# Mutations in an antibody Fv designed against yeast Edc3

Target, a segment of the yeast mRNA decapping enhancer Edc3 (UniProt P39998): VQLLEMESITSEFFSINSAGLLENFAVNASFFLKQKLGGRARLRLQNSNPEPLVVILASDSNRSGAKALALGRHLCQTGHIRVITLFTCSQNELQDSMVKKQTDIYKKCGGKIVNSVSSLESAMETLNSPVEIVIDAMQGYDCTLSDLAGTSEVIESRIKSMISWCNKQRGSTKVWSLDIPNGFDAGSGMPDIFFSDRIEATGIICSGWPLIAINNLIANLPSLEDAVLIDIGIPQGAYS

Starting Fv: VH: EVQLVESGAEVKKPGSSVKVSCKASGGTFSSYAISWVRQAPGQGLEWMGGIFPDFGNANYAQKFQGRVTITADESTSTAYMELSSLRSEDTAVYYCARESDYGDFGWFDPWGQGTTVTVSS VL: QSALTQPASVSGSLGQSVTISCTGSSSDVGGHNYVSWYQQHPGKAPNLMIFDVSKRSGVSNRFSGSKSGNTASLTISGLQAEDEADYYCSSYTSISTYVFGGGTKLTVL

The predicted pose of the binder on its target:
Amino acid sequence: VQLLEMESITSEFFSINSAGLLENFAVNASFFLKQKLGGRARLRLQNSNPEPLVVILASDSNRSGAKALALGRHLCQTGHIRVITLFTCSQNELQDSMVKKQTDIYKKCGGKIVNSVSSLESAMETLNSPVEIVIDAMQGYDCTLSDLAGTSEVIESRIKSMISWCNKQRGSTKVWSLDIPNGFDAGSGMPDIFFSDRIEATGIICSGWPLIAINNLIANLPSLEDAVLIDIGIPQGAYS
Amino acid sequence: EVQLVESGAEVKKPGSSVKVSCKASGGTFSSYAISWVRQAPGQGLEWMGGIFPDFGNANYAQKFQGRVTITADESTSTAYMELSSLRSEDTAVYYCARESDYGDFGWFDPWGQGTTVTVSS
Amino acid sequence: QSALTQPASVSGSLGQSVTISCTGSSSDVGGHNYVSWYQQHPGKAPNLMIFDVSKRSGVSNRFSGSKSGNTASLTISGLQAEDEADYYCSSYTSISTYVFGGGTKLTVL
């Protein structure tokens, strides 16, 4: 709730619009993740090792999905990083205007979208690249995983399949959740008691403000190894 | 709404090849897997293989490996299945089917109308 | 020959219920493996009815899917003449492959 207020104040009083904050997030988060993928030493044409594969699990929401697709775009633009996105809904049913915009740009920059876990697995086989990073952008500050799952049986089944797929990848794969790991309450950091499935995130990428509920997440998410705060350019005056 | 329209019926001699087309309209083509499924007269459904147009690579059922080639042309929203070295046992209706919007794990919806291929001497 | 086994035929009277079974290995049906169900009338393409245990939107509430152990089941209640058709189960198998059951002919008496 307070992060939403900070972004609104920044836009209204300091003339930095929400699209600008989203872009700042995408640039800085992509730089962080590129280093996790081996940086310039790995991400060059003369490297004969397999290109890393990054999978984005995204919802149709401005704060979660739009940020994830903008991040995916920057990763694609680096070269030698393969990015595949799977949405919690059909890509033909996207409604959020910013998600649609960022998705269009993402595709133009070489980002790929699949429409099912089975198609994701087929693509992984074809590329012969194990998934090194999963970006969890299924939830966020605005809704719970149970709210998303409750929209229909189709969406619930899809979310459960996506979570199951992600948790099966846990070996060498690192799972980075944007802001709030899915399956957790944004305010308290406690597990969502109305939906039992949740991603076992290994890291959290916080957007511009420390995660208030970090102690509860540490206590209830034993897979969590790391958390990083990404500066999105919120002026100090907005904190008053 | 997405529709799949297949090419017309074919009559072929043993040893020749057939290429069936499947044109998608009314929706996104490149982000969805397209599968080919055949049905011999009085027989059940048999998955032959599929392609994901965005990646260009096809997967084939082991039974058809080496005889079937599946391709896609994104500019025309069309998938193709070519079956070579035809035998009388290849007489069947050949369906294309798209990956469904309704769930995970490659459920097929919609289907094309089917293309009858008859192999006779 | 098929990894998914269905009875060759089942029959039921108008208004009754029938259940069609689809049995496979744990890699085909059990665990996280999903089973879909298709209805096919003569001369027509198959039509998706059930994905896993959920109905496709627009499918009558008379159709339901269930799964227990290595067996998936399609149940049709309140049989109508138009339900007479062939029914196929399908599963995603290992690594980008699919399999269909042998099919079940439903006869409505």

Residues are numbered sequentially along each chain, without an antibody numbering scheme. Binder residues carry the prefix VH or VL, and all others belong to the target. All structures and changes in binding were computed rather than measured.

The site comprised a strand (K112 to V114), a short loop (N115 and S116) and a helix (V117 to L127), together with I84, the loop from S90 to N92, and a helix bearing V154 and S161. In the starting design, VH F55 of CDR-H2 lay against I84, K112, A123 and L127. In CDR-H3, VH E99 hydrogen-bonded to S116 and S119, and the backbone of VH G106 to S118. VL Y92 of CDR-L3 rested on S118 and hydrogen-bonded to E121.

1. Relative to the starting design, VH D54->L/VH D104->W greatly weakened the predicted association with the target. VH D54 had rested against K112, while VH D104 had hydrogen-bonded to the V117 backbone and touched V117 and S161. The mutant could not be placed reliably on the target. A bulky tryptophan may have crowded CDR-H3, but neither mutation was tested alone. Both were discarded.

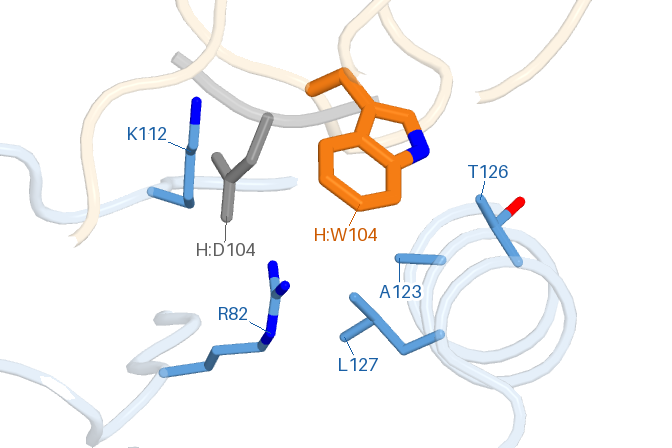
VH D104->W, with the previous binder overlaid on the new pose, the old side chain in gray, the new one in orange, and target residues including K112, T126 and L127 in blue. The close-ups each come from a single predicted structure, whose polar contacts are dashed; the discussion ignores those that don't recur across predictions.

2. VH D54->V left predicted binding about on par with the starting design, which remained the best design so far. Valine lay against K112 as aspartate had, suggesting that a negative charge beside this lysine was dispensable. The pose shifted, and gains such as a hydrogen bond from VH S31 to the I113 backbone may have offset losses such as that from VH E99 to S116.

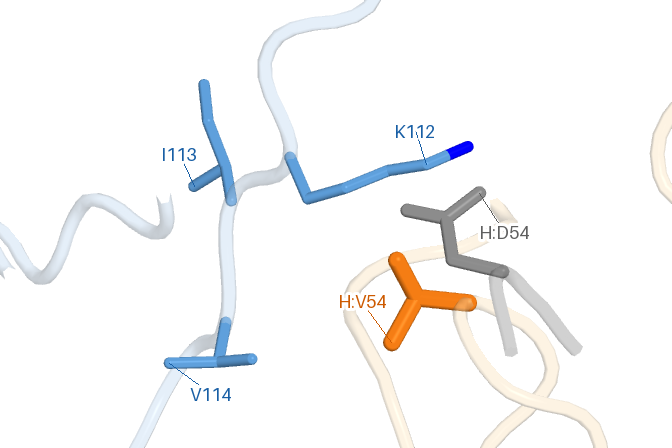
VH D54->V, shown with target residues K112, I113 and V114.

3. With VH D104->V, the binder was predicted to outperform the best design so far. Valine hydrogen-bonded to V117 backbone to backbone and settled against S157 and S161, while the VH D101 backbone gained a hydrogen bond to N115. Burying a carboxylate is costly, so a compact, uncharged side chain probably suited this spot between helices better. The mutation was carried forward.

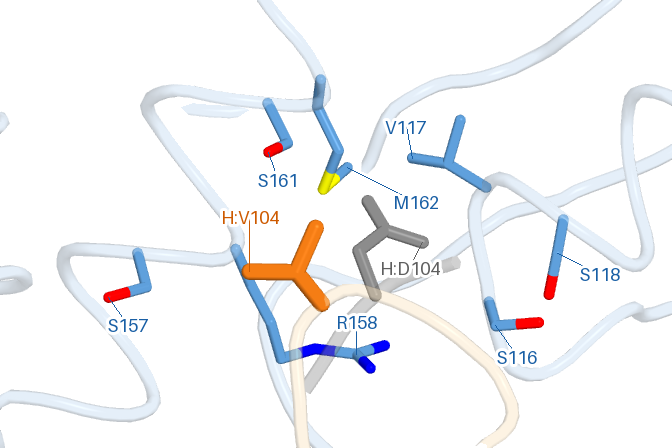
VH D104->V among target residues including V117, S157 and S161.

4. With VL F51->H in place, the binder was expected to bind about as well as the best design so far. Histidine preserved this framework position's contact with V154, so a smaller, more polar ring apparently served equally well. Contacts elsewhere rearranged without net benefit, and the mutation was not kept.

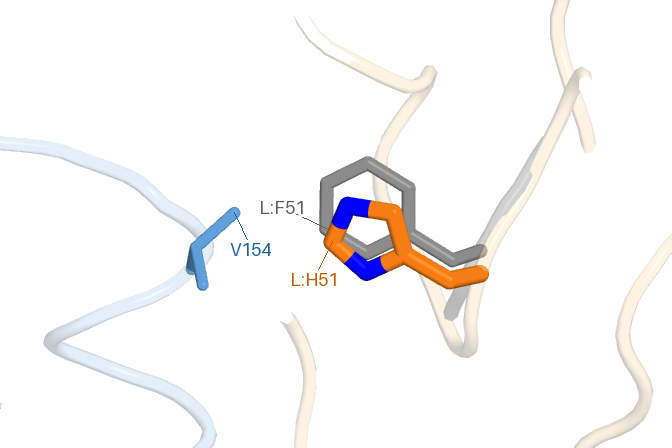
VL F51->H beside target residue V154.

5. Compared with the best design so far, VH E99->S/VL I95->G sharply weakened the modelled association. VH E99 had hydrogen-bonded to S116 and S119, whereas VL I95 had only grazed E125. No dependable pose emerged. Serine was perhaps too short to replace glutamate, although glycine could also have loosened CDR-L3, and the effects could not be separated. Both mutations were dropped.

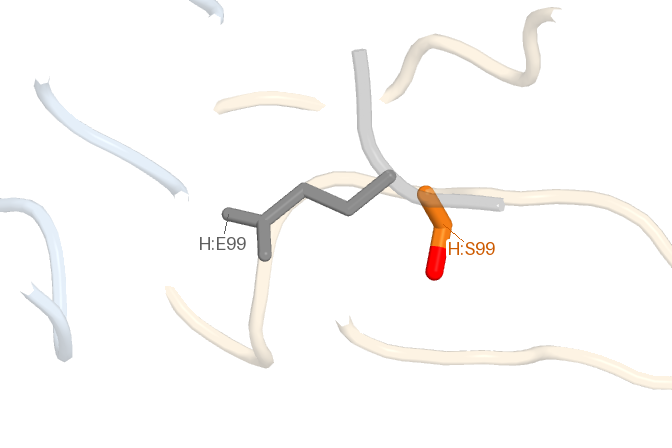
VH E99->S, with the previous binder overlaid on the new pose.

6. In predicted binding, VL H32->Y/VL I95->S left the binder roughly level with the best design so far. VL H32 had touched S164; the tyrosine instead hydrogen-bonded to E121 and lay against E121 and K168. VL S95 brushed E125 as lightly as isoleucine had. Losses elsewhere, including the contact of VH F55 with L127, may have cancelled the gains. Neither mutation was retained.

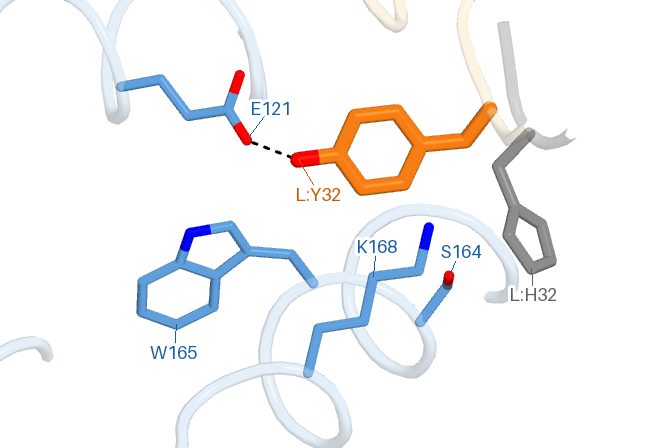
VL H32->Y with target residues E121, S164, W165 and K168, the previous binder overlaid on the new pose.

7. The design carrying VH G106->T was predicted to fall far short of the best design so far. The glycine backbone had hydrogen-bonded to S116 and S118, and with threonine the Fv found no well-defined position. Such a close approach probably left no room for a branched side chain, or required a backbone conformation that favors glycine. Glycine was retained.

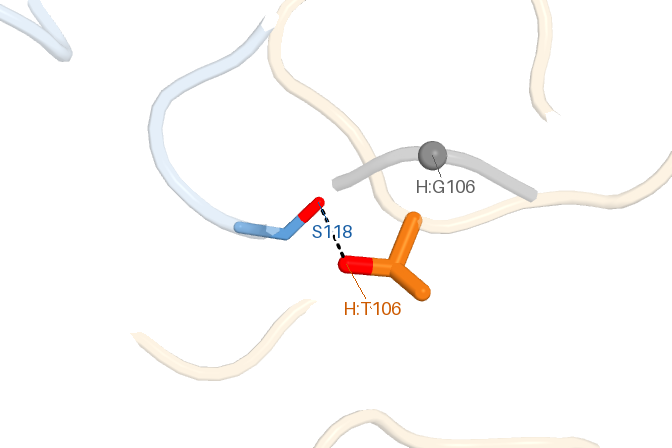
VH G106->T with target residue S118, the previous binder overlaid on the new pose.

8. With VL F51->S in place, computed binding stayed close to that of the best design so far. Serine gave up the contact with V154 and made no stable replacement. Together with the histidine variant, this suggested that the ring was dispensable, although new hydrogen bonds, such as that from VH D101 to S90, may have compensated. The mutation was set aside.

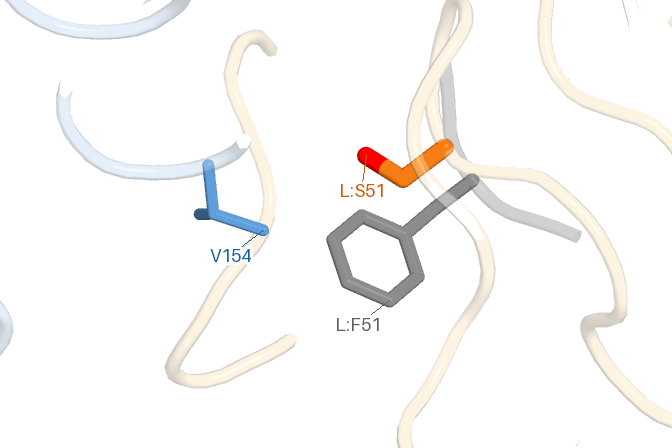
VL F51->S, shown with target residue V154.

9. Relative to the best design so far, VL S54->G/VL I95->Y strengthened the predicted association. VL S54 had skimmed E153 and V154, and glycine made no lasting contact; the tyrosine, like isoleucine, scarcely reached E125. These contacts did not explain the gain. Elsewhere, VL H32 left S164 and VL V53 came to rest on E153, possibly because glycine let CDR-L2 adjust. Neither mutation could be credited alone, and both were carried forward with VH D104->V.

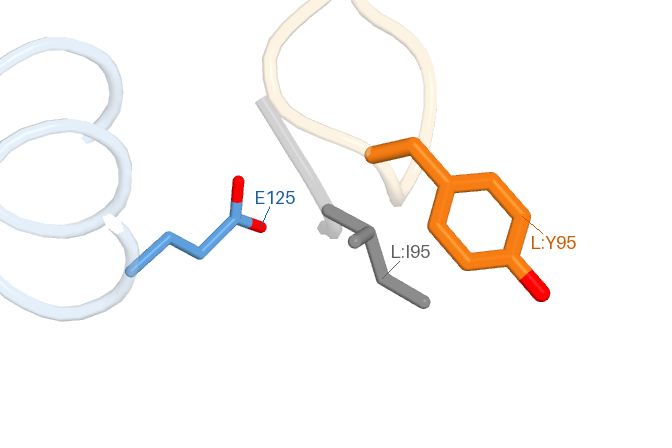
VL I95->Y, shown with target residue E125.

10. In modelled binding, VH F52->W made the binder inferior to the best design so far. Phenylalanine had lain against V114; tryptophan hydrogen-bonded to S119 and spread over S119, S122 and A123. However, VH F55 lost its contact with L127, suggesting that the larger ring disturbed the seating of CDR-H2 on the helix. The mutation was discarded.

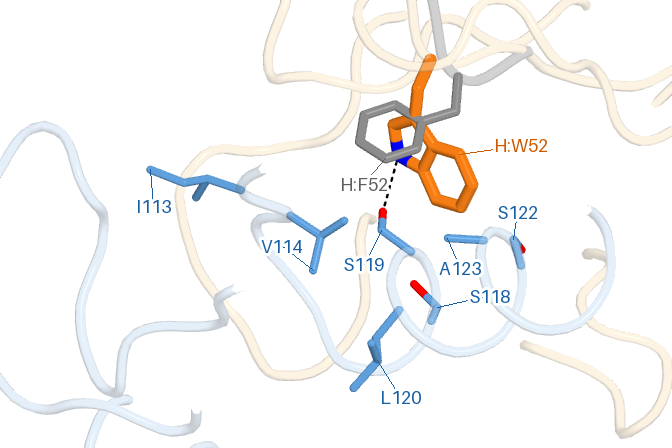
VH F52->W among target residues including V114, S119, S122 and A123.

11. With VH F52->I, the binder was predicted to outperform the best design so far by a wide margin. Isoleucine exchanged the contact with V114 for one with S119, with no changes elsewhere. Tryptophan had also reached S119, so that contact alone could not explain the gain. More likely, the smaller aliphatic side chain fitted against the helix without crowding its neighbors. The mutation was carried forward.

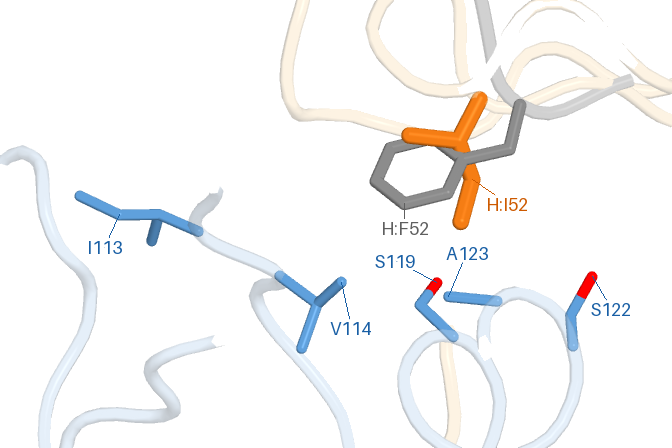
VH F52->I among target residues including V114, S119 and S122.

12. With VH N59->L in place, the binder was expected to bind much like the best design so far. Asparagine had hydrogen-bonded to S122, whereas leucine lay across S122, E125 and T126, and VL S96 lost its hydrogen bond to E125. Added packing apparently balanced the lost polar interactions, and asparagine was kept.

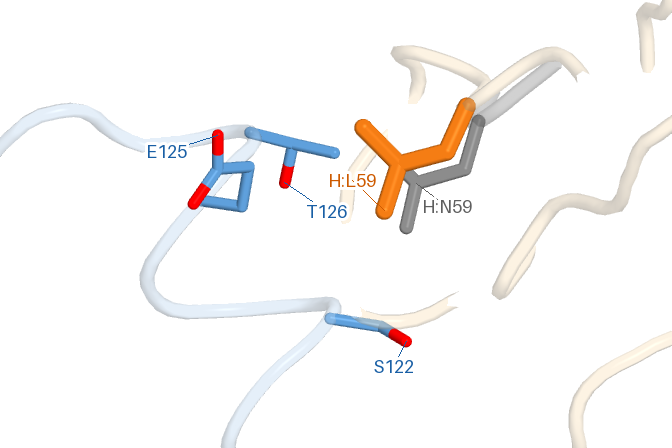
VH N59->L beside target residues S122, E125 and T126.

13. Against the best design so far, VH F55->I/VL Y92->L greatly weakened the computed association. VH F55 had covered the largely hydrophobic patch of I84, K112, V114, A123 and L127, while VL Y92 had touched S118 and hydrogen-bonded to E121. No reliable complex was predicted. Isoleucine offers less surface than phenylalanine, and leucine lacks the tyrosine hydroxyl, so either or both could have been responsible. Neither was kept.

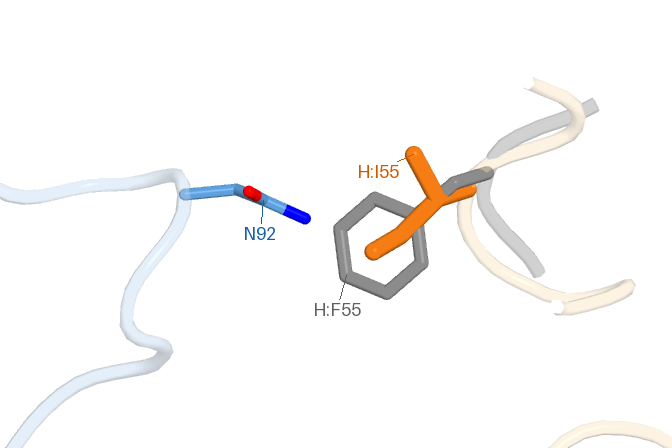
VH F55->I with target residue N92, the previous binder overlaid on the new pose.

14. VH S100->L left predicted binding comparable to that of the best design so far. Serine had only brushed N115, and leucine found no consistent partner, so this side chain probably contributed little directly. VH Y102 gained contacts with S152 and I155, while VH V104 lost S161 and VL F51 lost V154. The mutation was not adopted.

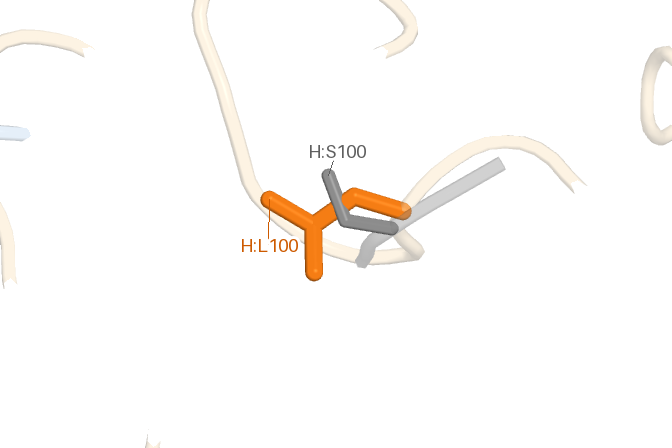
The old and new side chains of VH S100->L.

The best design overall was design 11, which combined VH F52->I/VH D104->V/VL S54->G/VL I95->Y and was predicted to bind far better than the starting Fv, in a confidently modelled complex.

Final Fv: VH: EVQLVESGAEVKKPGSSVKVSCKASGGTFSSYAISWVRQAPGQGLEWMGGIIPDFGNANYAQKFQGRVTITADESTSTAYMELSSLRSEDTAVYYCARESDYGVFGWFDPWGQGTTVTVSS VL: QSALTQPASVSGSLGQSVTISCTGSSSDVGGHNYVSWYQQHPGKAPNLMIFDVGKRSGVSNRFSGSKSGNTASLTISGLQAEDEADYYCSSYTSYSTYVFGGGTKLTVL

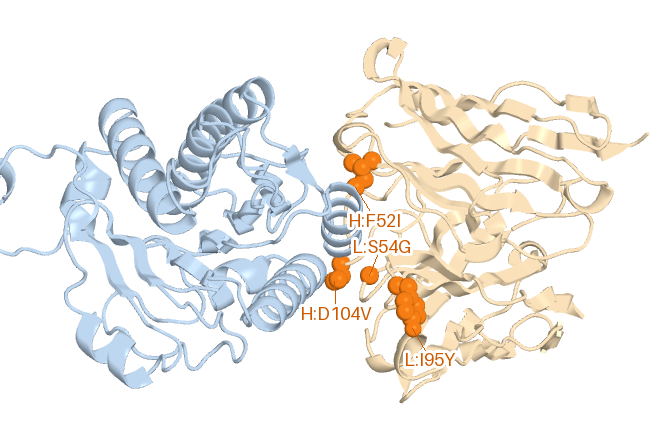
The final complex, with the target in pale blue, the binder in pale orange, and side chains that differ from the start as orange spheres.

Against this target, the predictions favored compact aliphatic side chains beside the helices: isoleucine at VH 52 against S119, and valine at VH 104 against S157 and S161. They also favored keeping VH G106, whose backbone bonded to S118, and adopting VL G54 and VL Y95 as a pair. On evidence from paired mutations only, they supported retaining aromatic VH F55 on the hydrophobic patch, VH E99 for hydrogen bonds to S116 and S119, and VL Y92 for its bond to E121. VH 54, VH 59, VH 100 and VL 51 tolerated the single mutations tried, without benefit. The predictions argued against added bulk where the fit appeared close: tryptophan at VH 52, threonine at VH 106 and, less certainly, tryptophan at VH 104.